Researcher: How does a nanobody grip a mostly helical surface where leucine, phenylalanine and isoleucine lie among polar and charged side chains? It has to cover the greasy groups without leaving the polar ones short of hydrogen bonds. The target is ribonuclease P protein component 2 from Thermoplasmata.

Target sequence: MLIRMPAPSTFSLRESNQSKKKRHRYIGFVVVKPESGIDREKLKAGLRFYCRKLFGDSWKEVGLRLTRFNGKEGIVHCYHIYKDGVITLLNSIDRILDQRVDIKTIGTSGTIKSLNRKFFGGRLRREDDPDYMKRFRKN

Starting nanobody: EVQLVESGGGLVQPGRSLTLSCAASGFSIRWAKMGWYRQAPGKQRELVAAIVLRVTKYADSVKGRFTISRDNAKNSIYLQMNSLRPEDTALYYCAATDHSSGNILYWGQGTQVTVSS

In silico complex, binder last:
């Protein structure tokens, strides 16, 4: 598996052990290749695989979760201190299940609503996150 | 200002070892994709080793002999070069790339490694 070298963006200042409070972050992205997009479940599997590979035993603490995704455009969740690591993860993907995949991140926000409006023109609807209803059924 | 400063190059005999260091300033390497490249006279610059988070990658010609590592506290990466050969002679560069484009944004000035008897 080939590692592409993205440049560092910014770093999380003082993301150290001084704070136990988890803040949510959302990262917008586009699937550049294949131009036709990728299946949601295939992308979820790829994200899990790369998260475990890159973050190791602490991978669950990243909070990486696909939210809204329409096959080409999407949003993932993570906790704030891992934001730059997840940006690096997304831009480093080159293959999922023997399929060539190229992803580019486009922006971040503290809320899905703001990110969707600013970068996607509101195109990513709640229905583009079928796993959202599953989470609430268990409450 | 972003800077990458390499050190540790020199003249060594075949079979010996060297450790290169690259100190970064102006950004944190914690989440960055970093690498070592080399350029021998008359040849194109080539990737030697790369590191992102826990994952490393090596050129086939150096696998088993070279080890890249990262020390986040010192904001530095290293290249341990063992069993050096004359064909490892090159100017070695530290590099960091743009996480969004995959393009190299920053290069160090390089440190010379010469392997000769």
């Amino acid at each position: 598996m080939l590692i592409r070298m993205p440049a560092p963006s910014t770093f999380s200042l003082r993301e150290s052990n001084q704070s136990k409070k988890k803040r949510h972050r959302y990262i917008g992205f586009v699937v550049v290749k294949p131009e036709s997009g990728i299946d949601r479940e295939k992308l979820k599997a790829g994200l899990r695989f790369y998260c475990r590979k890159l973050f190791g035993d602490s991978w669950k603490e990243v909070g990486l979760r696909l939210t809204r995704f329409n096959g080409k455009e999407g949003i993932v969740h993570c906790y704030h201190i891992y934001k730059d690591g997840v940006i690096t993860l997304l831009n480093s993907i080159d293959r999922i299940l023997d399929q060539r995949v190229d992803i580019k991140t486009i922006g971040t926000s503290g809320t899905i609503k703001s990110l969707n409006r600013k970068f996607f023109g509101g195109r990513l609807r709640r229905e583009d996150d079928p796993d959202y209803m599953k989470r609430f059924r268990k409450n | 200002e972003v800077q990458l400063v390499e050190s540790g190059g020199g003249l060594v005999q075949p079979g010996r070892s060297l450790t290169l260091s690259c100190a970064a300033s102006g950004f944190s390497i914690r989440w960055a994709k970093m690498g070592w490249y080399r350029q021998a006279p008359g040849k194109q610059r080539e990737l030697v080793a790369a590191i992102v988070l826990r994952v490393t990658k090596y050129a086939d010609s150096v696998k088993g002999r070279f080890t890249i590592s990262r020390d986040n506290a010192k904001n530095s990466i290293y290249l341990q070069m063992n069993s050096l050969r004359p064909e490892d002679t090159a100017l070695y560069y530290c590099a960091a790339t743009d996480h969004s484009s995959g393009n190299i944004l920053y290069w160090g000035q390089g440190t010379q490694v010469t392997v000769s008897s």

Modeller: All structures and outcomes here are computed predictions about the interface, not measurements. Numbering runs sequentially along each chain, with no antibody scheme.

Initially, the binder's Trp31 in CDR1 lies against target Phe55, Tyr82, Asp84 and Gly85, while binder Phe27 and Lys33 touch target Pro8 and Ile3, respectively. In CDR2, binder Leu53, Arg54 and Val55 cover the target's stretch from Lys53 to Gly56. In CDR3, His99 meets target Pro6, Ile87 and Asn91. Each design is compared with its parent, the best design so far.

Researcher: What does Met34Glu + Arg54Leu do to the binder?

Modeller: It is computed to be unfavorable. In the parent, Arg54 hydrogen-bonds to the backbone of target Lys53 and touches Gly56, while binder Met34 has no lasting contact. The variant cannot be placed reliably. Losing arginine's hydrogen bond may matter, as may putting a charge where nanobodies usually bury a side chain.

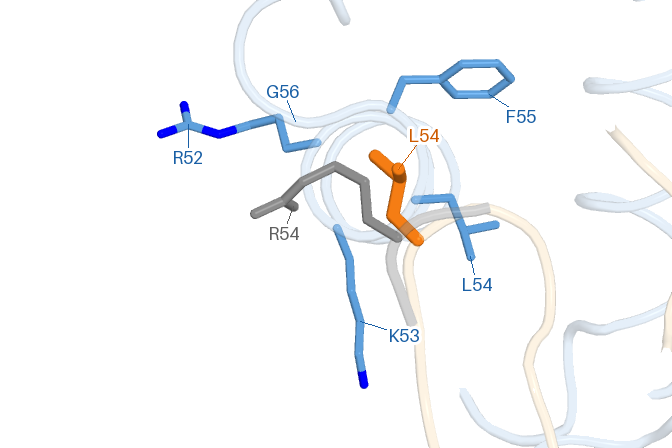
Arg54Leu overlaid on the parent's pose, with the old side chain gray, the new one orange and target residues Arg52 to Gly56 blue. Each close-up shows one of several predicted models, with close polar atoms joined by dashes; the text goes by what most predictions agree on, which may be fewer bonds.

Researcher: What about Leu53Ile + Leu105Arg?

Modeller: That is a large predicted gain, and it becomes the parent. Ile53 touches target Leu54 and Phe55 just as leucine does, and binder position 105 has no persistent contact either way. The binder shifts, however, bringing its Val52 against target Leu54. Isoleucine's branching near the backbone may seat the loop better, but neither edit can be credited alone.

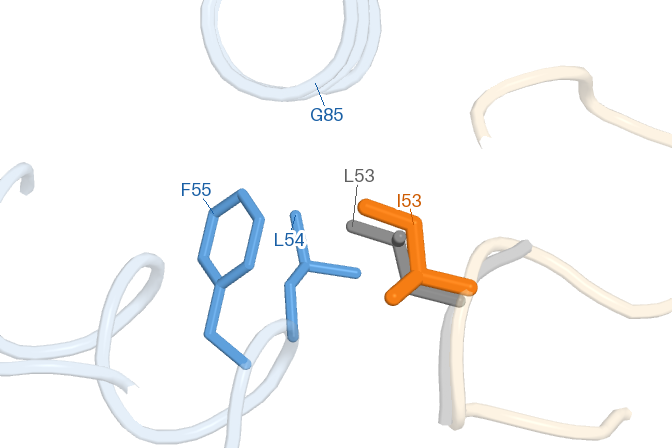
Leu53Ile beside target Leu54, Phe55 and Gly85.

Researcher: And Trp31Arg + Arg54Gln?

Modeller: The calculation strongly disfavors it. No dependable binding arrangement emerges. The parent's Trp31 spreads a broad ring over the patch around target Phe55 and Tyr82, and its Arg54 lies along target Leu54, Phe55 and Gly56. A flexible, charged arginine probably replaces that ring poorly, and glutamine shortens the reach of CDR2.

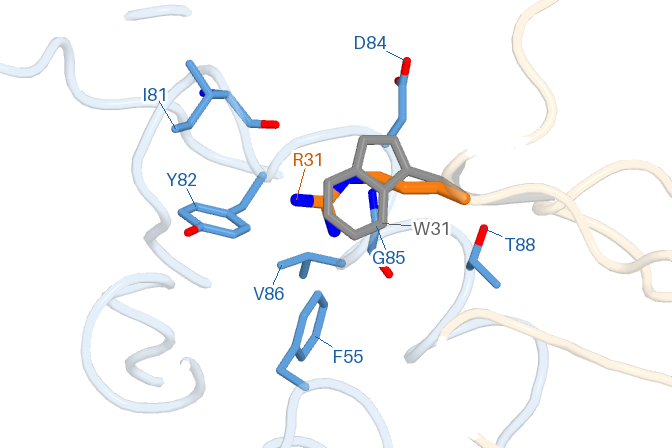
Trp31Arg overlaid on the parent's pose, near target Phe55, Tyr82, Asp84 and Thr88.

Researcher: How does Ile53His + Ser101Val fare?

Modeller: It is a large predicted loss, with no clear placement on the target. The parent's Ile53 rests on target Leu54 and Phe55, whereas its Ser101 only grazes target Lys104. A polar imidazole may suit that hydrophobic pair badly, though the valine could contribute.

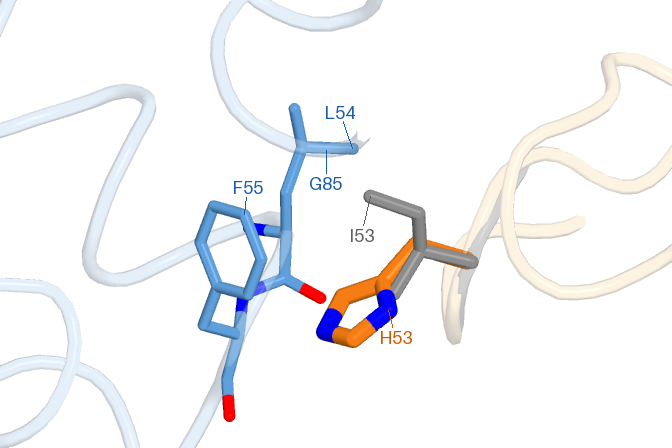
Ile53His overlaid on the parent's pose, beside target Leu54, Phe55 and Gly85.

Researcher: What happens with Val52Ile + His99Pro + Gly102Asn?

Modeller: It is predicted to boost binding, and all three edits pass into the new parent. Ile52 keeps the contact with target Leu54. Pro99 stays against target Asp84 and Ile87, exchanging histidine's hydrogen bond to target Thr88 for close packing. Asn102 adds a hydrogen bond to the backbone of target Asn91, where glycine has no regular partner. Proline may stiffen CDR3 while the amide anchors it, but their shares are unresolved.

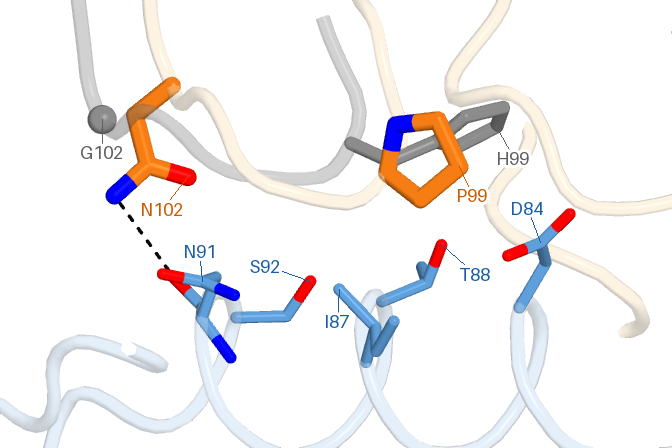
His99Pro and Gly102Asn with target Asp84, Ile87, Thr88 and Asn91.

Researcher: What about Trp31Ser + Lys33Gln + Pro99Arg?

Modeller: It is computed to be very unfavorable, and its position on the target is uncertain. In the parent, all three residues meet target Thr88, Trp31 through a hydrogen bond from its backbone, and Lys33 also hydrogen-bonds to target Ser92. Removing both rings and changing the lysine plausibly undermines the hold on this helix.

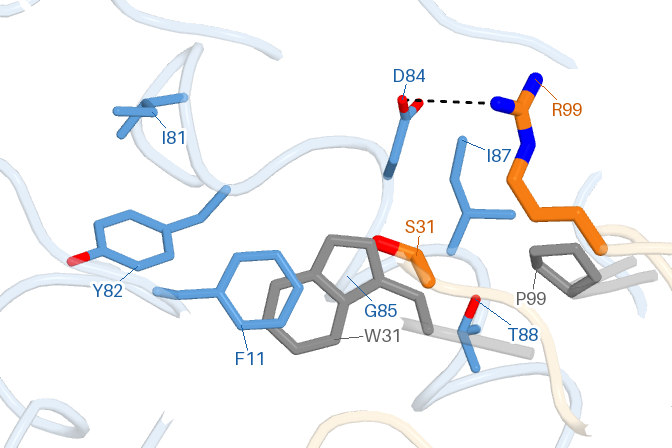
Trp31Ser and Pro99Arg with target Tyr82, Asp84, Ile87 and Thr88.

Researcher: How does Trp31Phe + Ile53Leu compare?

Modeller: It is a predicted loss. Both new residues keep their predecessors' partners, and the binder moves so that its Arg54 gains a backbone-to-backbone hydrogen bond with target Leu54. These contacts do not explain the result; the exact shape of the side chains may matter.

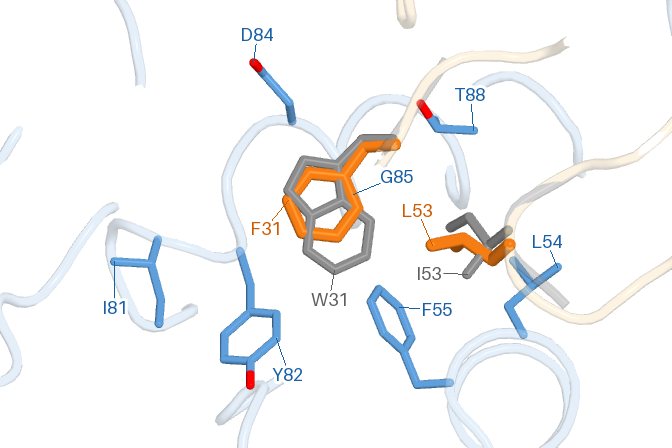
Trp31Phe and Ile53Leu near target Leu54, Phe55 and Tyr82, with the parent overlaid on the new pose.

Researcher: And Asp98Gly + Pro99Gly?

Modeller: This is disfavored by the calculation. Binder position 98 has no consistent partner before or after, but Gly99 gives up proline's contacts with target Asp84, Ile87 and Thr88. As the binder shifts, its Lys33 loses the bond to target Ser92, although its Asn102 settles against target Asn91. Adjacent glycines offer little surface and probably loosen the loop.

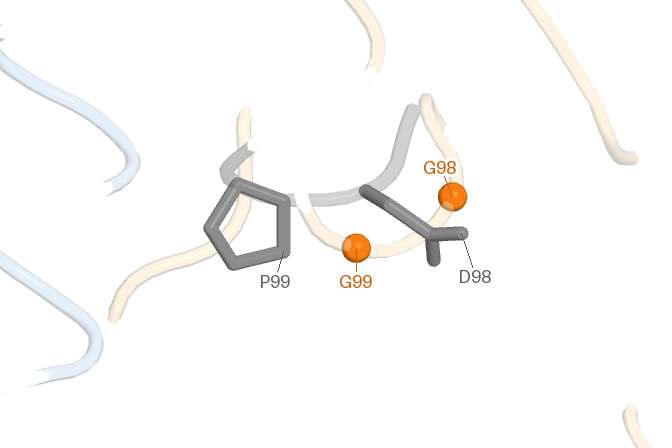
Asp98Gly and Pro99Gly, with the parent overlaid on the new pose and no target residue near enough to draw.

Researcher: What does Ile52Gln + Arg54Leu do?

Modeller: It is predicted to diminish binding sharply. Gln52 still touches target Leu54 and also reaches Thr88, but the new leucine keeps only target Phe55 among arginine's partners. The binder repositions, its Lys33 leaving target Thr88 and Ser92 and its Pro99 leaving Thr88. The cost thus seems to spread from CDR2 to the other loops.

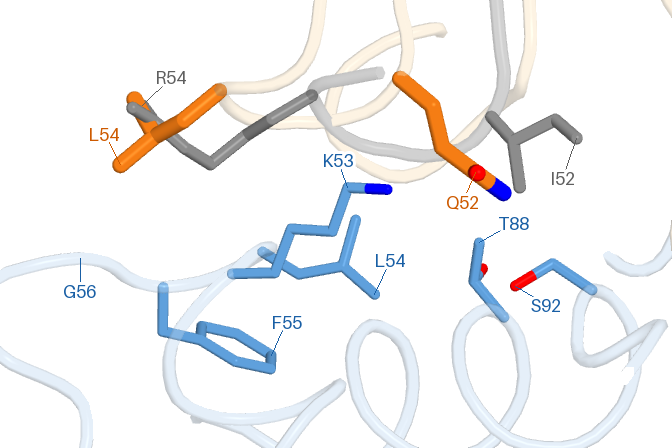
Ile52Gln and Arg54Leu with target Leu54, Phe55, Thr88 and Ser92.

Researcher: What about Ile53Thr + Arg54Lys + Ser100Met?

Modeller: The predicted loss is large, and no trustworthy complex results. Threonine puts a hydroxyl where isoleucine meets target Leu54 and Phe55, and lysine keeps arginine's charge without its flat guanidinium group. Either could weaken the fit, as could a longer side chain in place of Ser100, which just brushes target Ile87, Asn91 and Thr105.

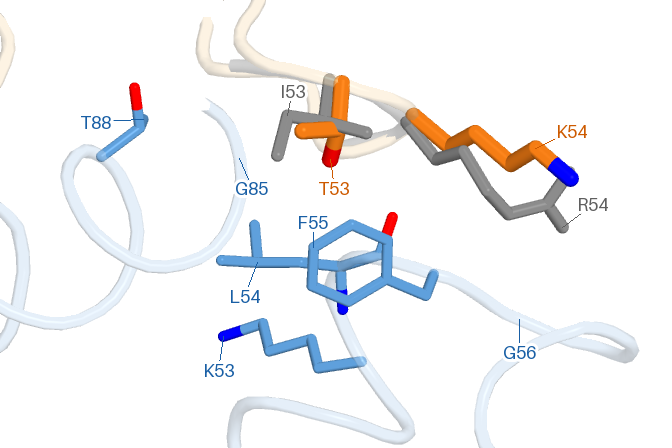
Ile53Thr and Arg54Lys overlaid on the parent's pose, near target Lys53 to Gly56 and Thr88.

Researcher: How does Met34Leu + Arg54Gly + Ile104Phe fare?

Modeller: It is computed to be unfavorable. Gly54 makes a backbone hydrogen bond with target Leu54, and binder Ile53 reaches target Thr88, but arginine's packing along target Leu54 to Gly56 disappears. That lost surface may outweigh the additions. Binder positions 34 and 104 remain without stable target contacts, though they could act indirectly.

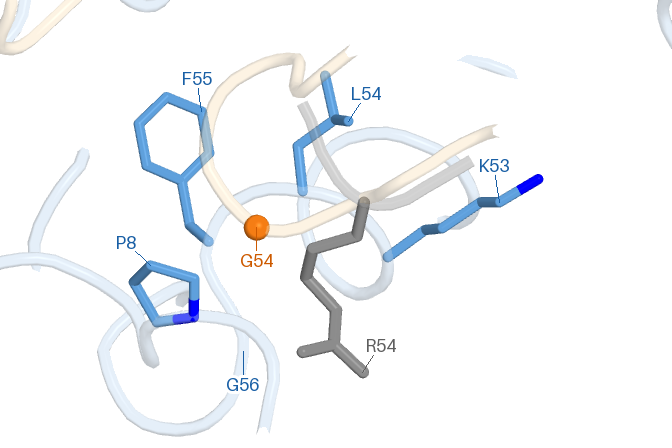
Arg54Gly with target Pro8 and Lys53 to Gly56.

Researcher: And Ile53Leu + Pro99Arg + Asn102Asp?

Modeller: This design is heavily disfavored by the calculation, and its contacts cannot be assigned. It reshapes the side chain facing target Leu54 and Phe55 and removes the compact proline beside target Ile87. Aspartate also lacks asparagine's side-chain donor, so it probably cannot reproduce the bond to the backbone of target Asn91.

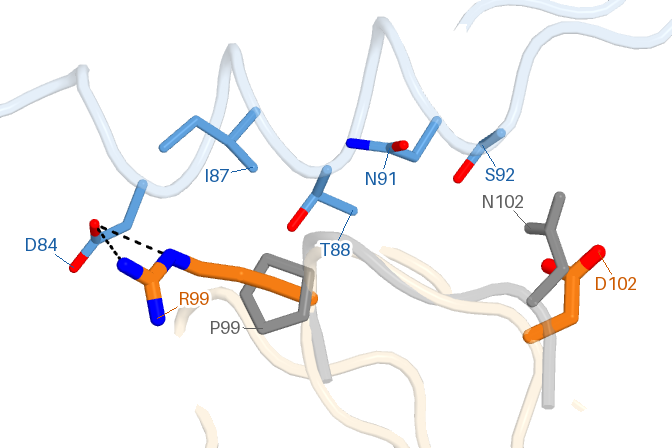
Pro99Arg and Asn102Asp with target Asp84, Ile87, Thr88 and Asn91.

Researcher: What happens with Lys33Phe + Ile52Leu + Pro99Met?

Modeller: A large predicted loss follows. The binder sits differently, with Leu52 meeting target Met5 and Thr88 instead of Leu54. Neither Phe33 nor Met99 finds a lasting partner, so the parent's lysine and proline contacts between target Asp84 and Ser92 vanish. Extra hydrophobic bulk apparently cannot stand in for that particular fit.

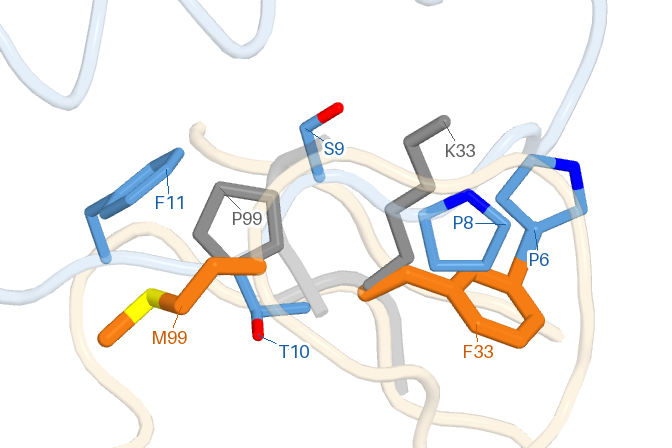
Lys33Phe and Pro99Met near target Pro6, Pro8 and Phe11, with the parent overlaid on the new pose.

Researcher: What about Arg54Phe + Ser100Asn + Asn102Thr?

Modeller: It is computed to be highly unfavorable, leaving the binding geometry unresolved. A rigid phenyl ring may not follow target Leu54 to Gly56 as arginine does, and threonine may fall short of the backbone of target Asn91. The change at the binder's lightly engaged Ser100 cannot be separated from these.

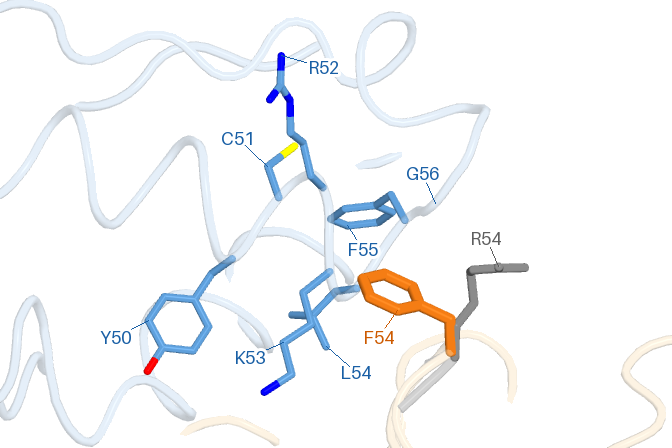
Arg54Phe overlaid on the parent's pose, beside target Tyr50 to Gly56.

Researcher: How does Arg54Gln + Ser101Phe + Ile104Phe compare?

Modeller: It is predicted to diminish binding. Gln54 retains target Leu54 but loses Phe55 and Gly56. Neither new phenylalanine engages the target consistently, nor do the residues they replace, so reduced coverage by CDR2 is the most visible candidate for the cause.

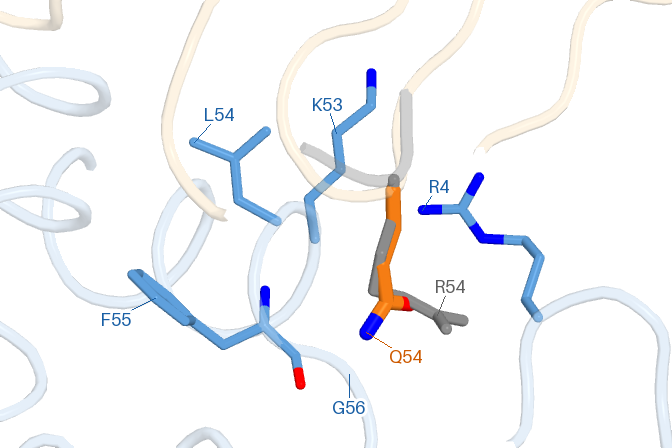
Arg54Gln with target Arg4 and Lys53 to Gly56.

Researcher: And Arg54Ser + Val55Ile + Pro99Asn?

Modeller: The calculation disfavors it. Ser54 trades arginine's packing for hydrogen bonds to the backbone of target Lys53 and Leu54, residues that binder Ile55 touches as valine does. Asn99 hydrogen-bonds to target Asp84 and keeps Ile87, but loses Thr88. New hydrogen bonds replace ones already made with water, so they may not repay the lost packing.

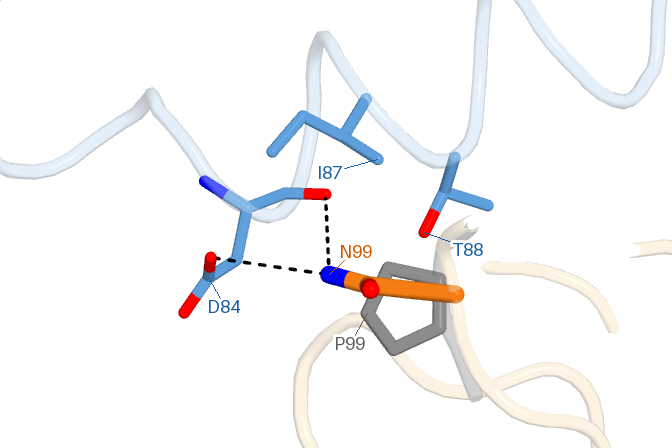
Pro99Asn with target Asp84, Ile87 and Thr88.

Researcher: What does Trp31Phe + Ile53Val + Ser100Phe do?

Modeller: It gives a large predicted loss, with no convincing placement. Binder positions 31 and 53 both border target Phe55 in the parent, and shrinking them together may leave it poorly covered. Phe100 might also crowd the place where serine skims target Ile87 and Asn91.

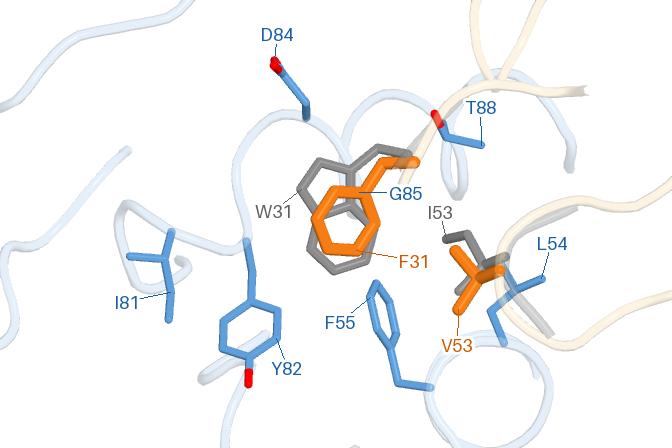
Trp31Phe and Ile53Val overlaid on the parent's pose, near target Leu54, Phe55 and Tyr82.

Researcher: Which design comes out best overall?

Modeller: The one carrying Val52Ile + Leu53Ile + His99Pro + Gly102Asn + Leu105Arg. It is a large predicted gain over the start, although its interface is modelled with only moderate confidence.

Final sequence: EVQLVESGGGLVQPGRSLTLSCAASGFSIRWAKMGWYRQAPGKQRELVAAIIIRVTKYADSVKGRFTISRDNAKNSIYLQMNSLRPEDTALYYCAATDPSSNNIRYWGQGTQVTVSS

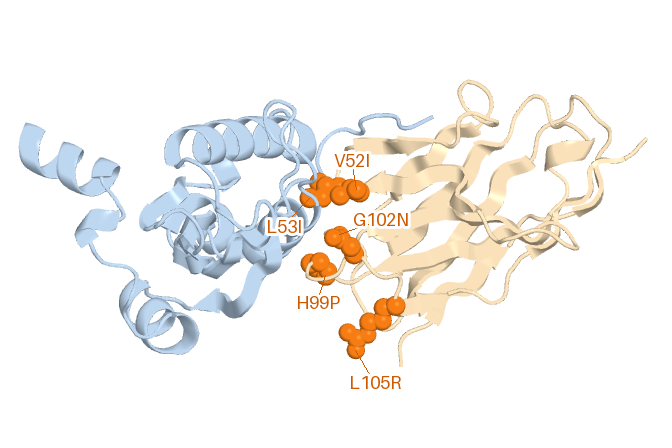
The whole final complex, with the target pale blue, the binder pale orange and the side chains that differ from the start as orange spheres.

Researcher: So what does this target want from a binder?

Modeller: The predictions favor close coverage of target Leu54, Phe55 and the helix around Thr88. On the binder, that means a broad aromatic Trp31, branched hydrophobic Ile52, Ile53 and Val55, and a long Arg54 lying across target Leu54 to Gly56. A compact Pro99 fits against target Asp84, Ile87 and Thr88. Alongside this packing, the binder's polar Lys33 and Asn102 hydrogen-bond to target Ser92 and the backbone of Asn91, respectively.

Because every design combines edits, preferences at individual positions remain inferences. The predictions argue against shrinking binder Trp31, making position 53 polar, replacing Arg54, or exchanging Pro99 for something more flexible. Designs that add hydrophobic bulk at binder positions 100, 101 or 104 also fare worse. What the predictions favor is keeping the fitted packing of all three loops, and adding hydrogen bonds where that packing survives.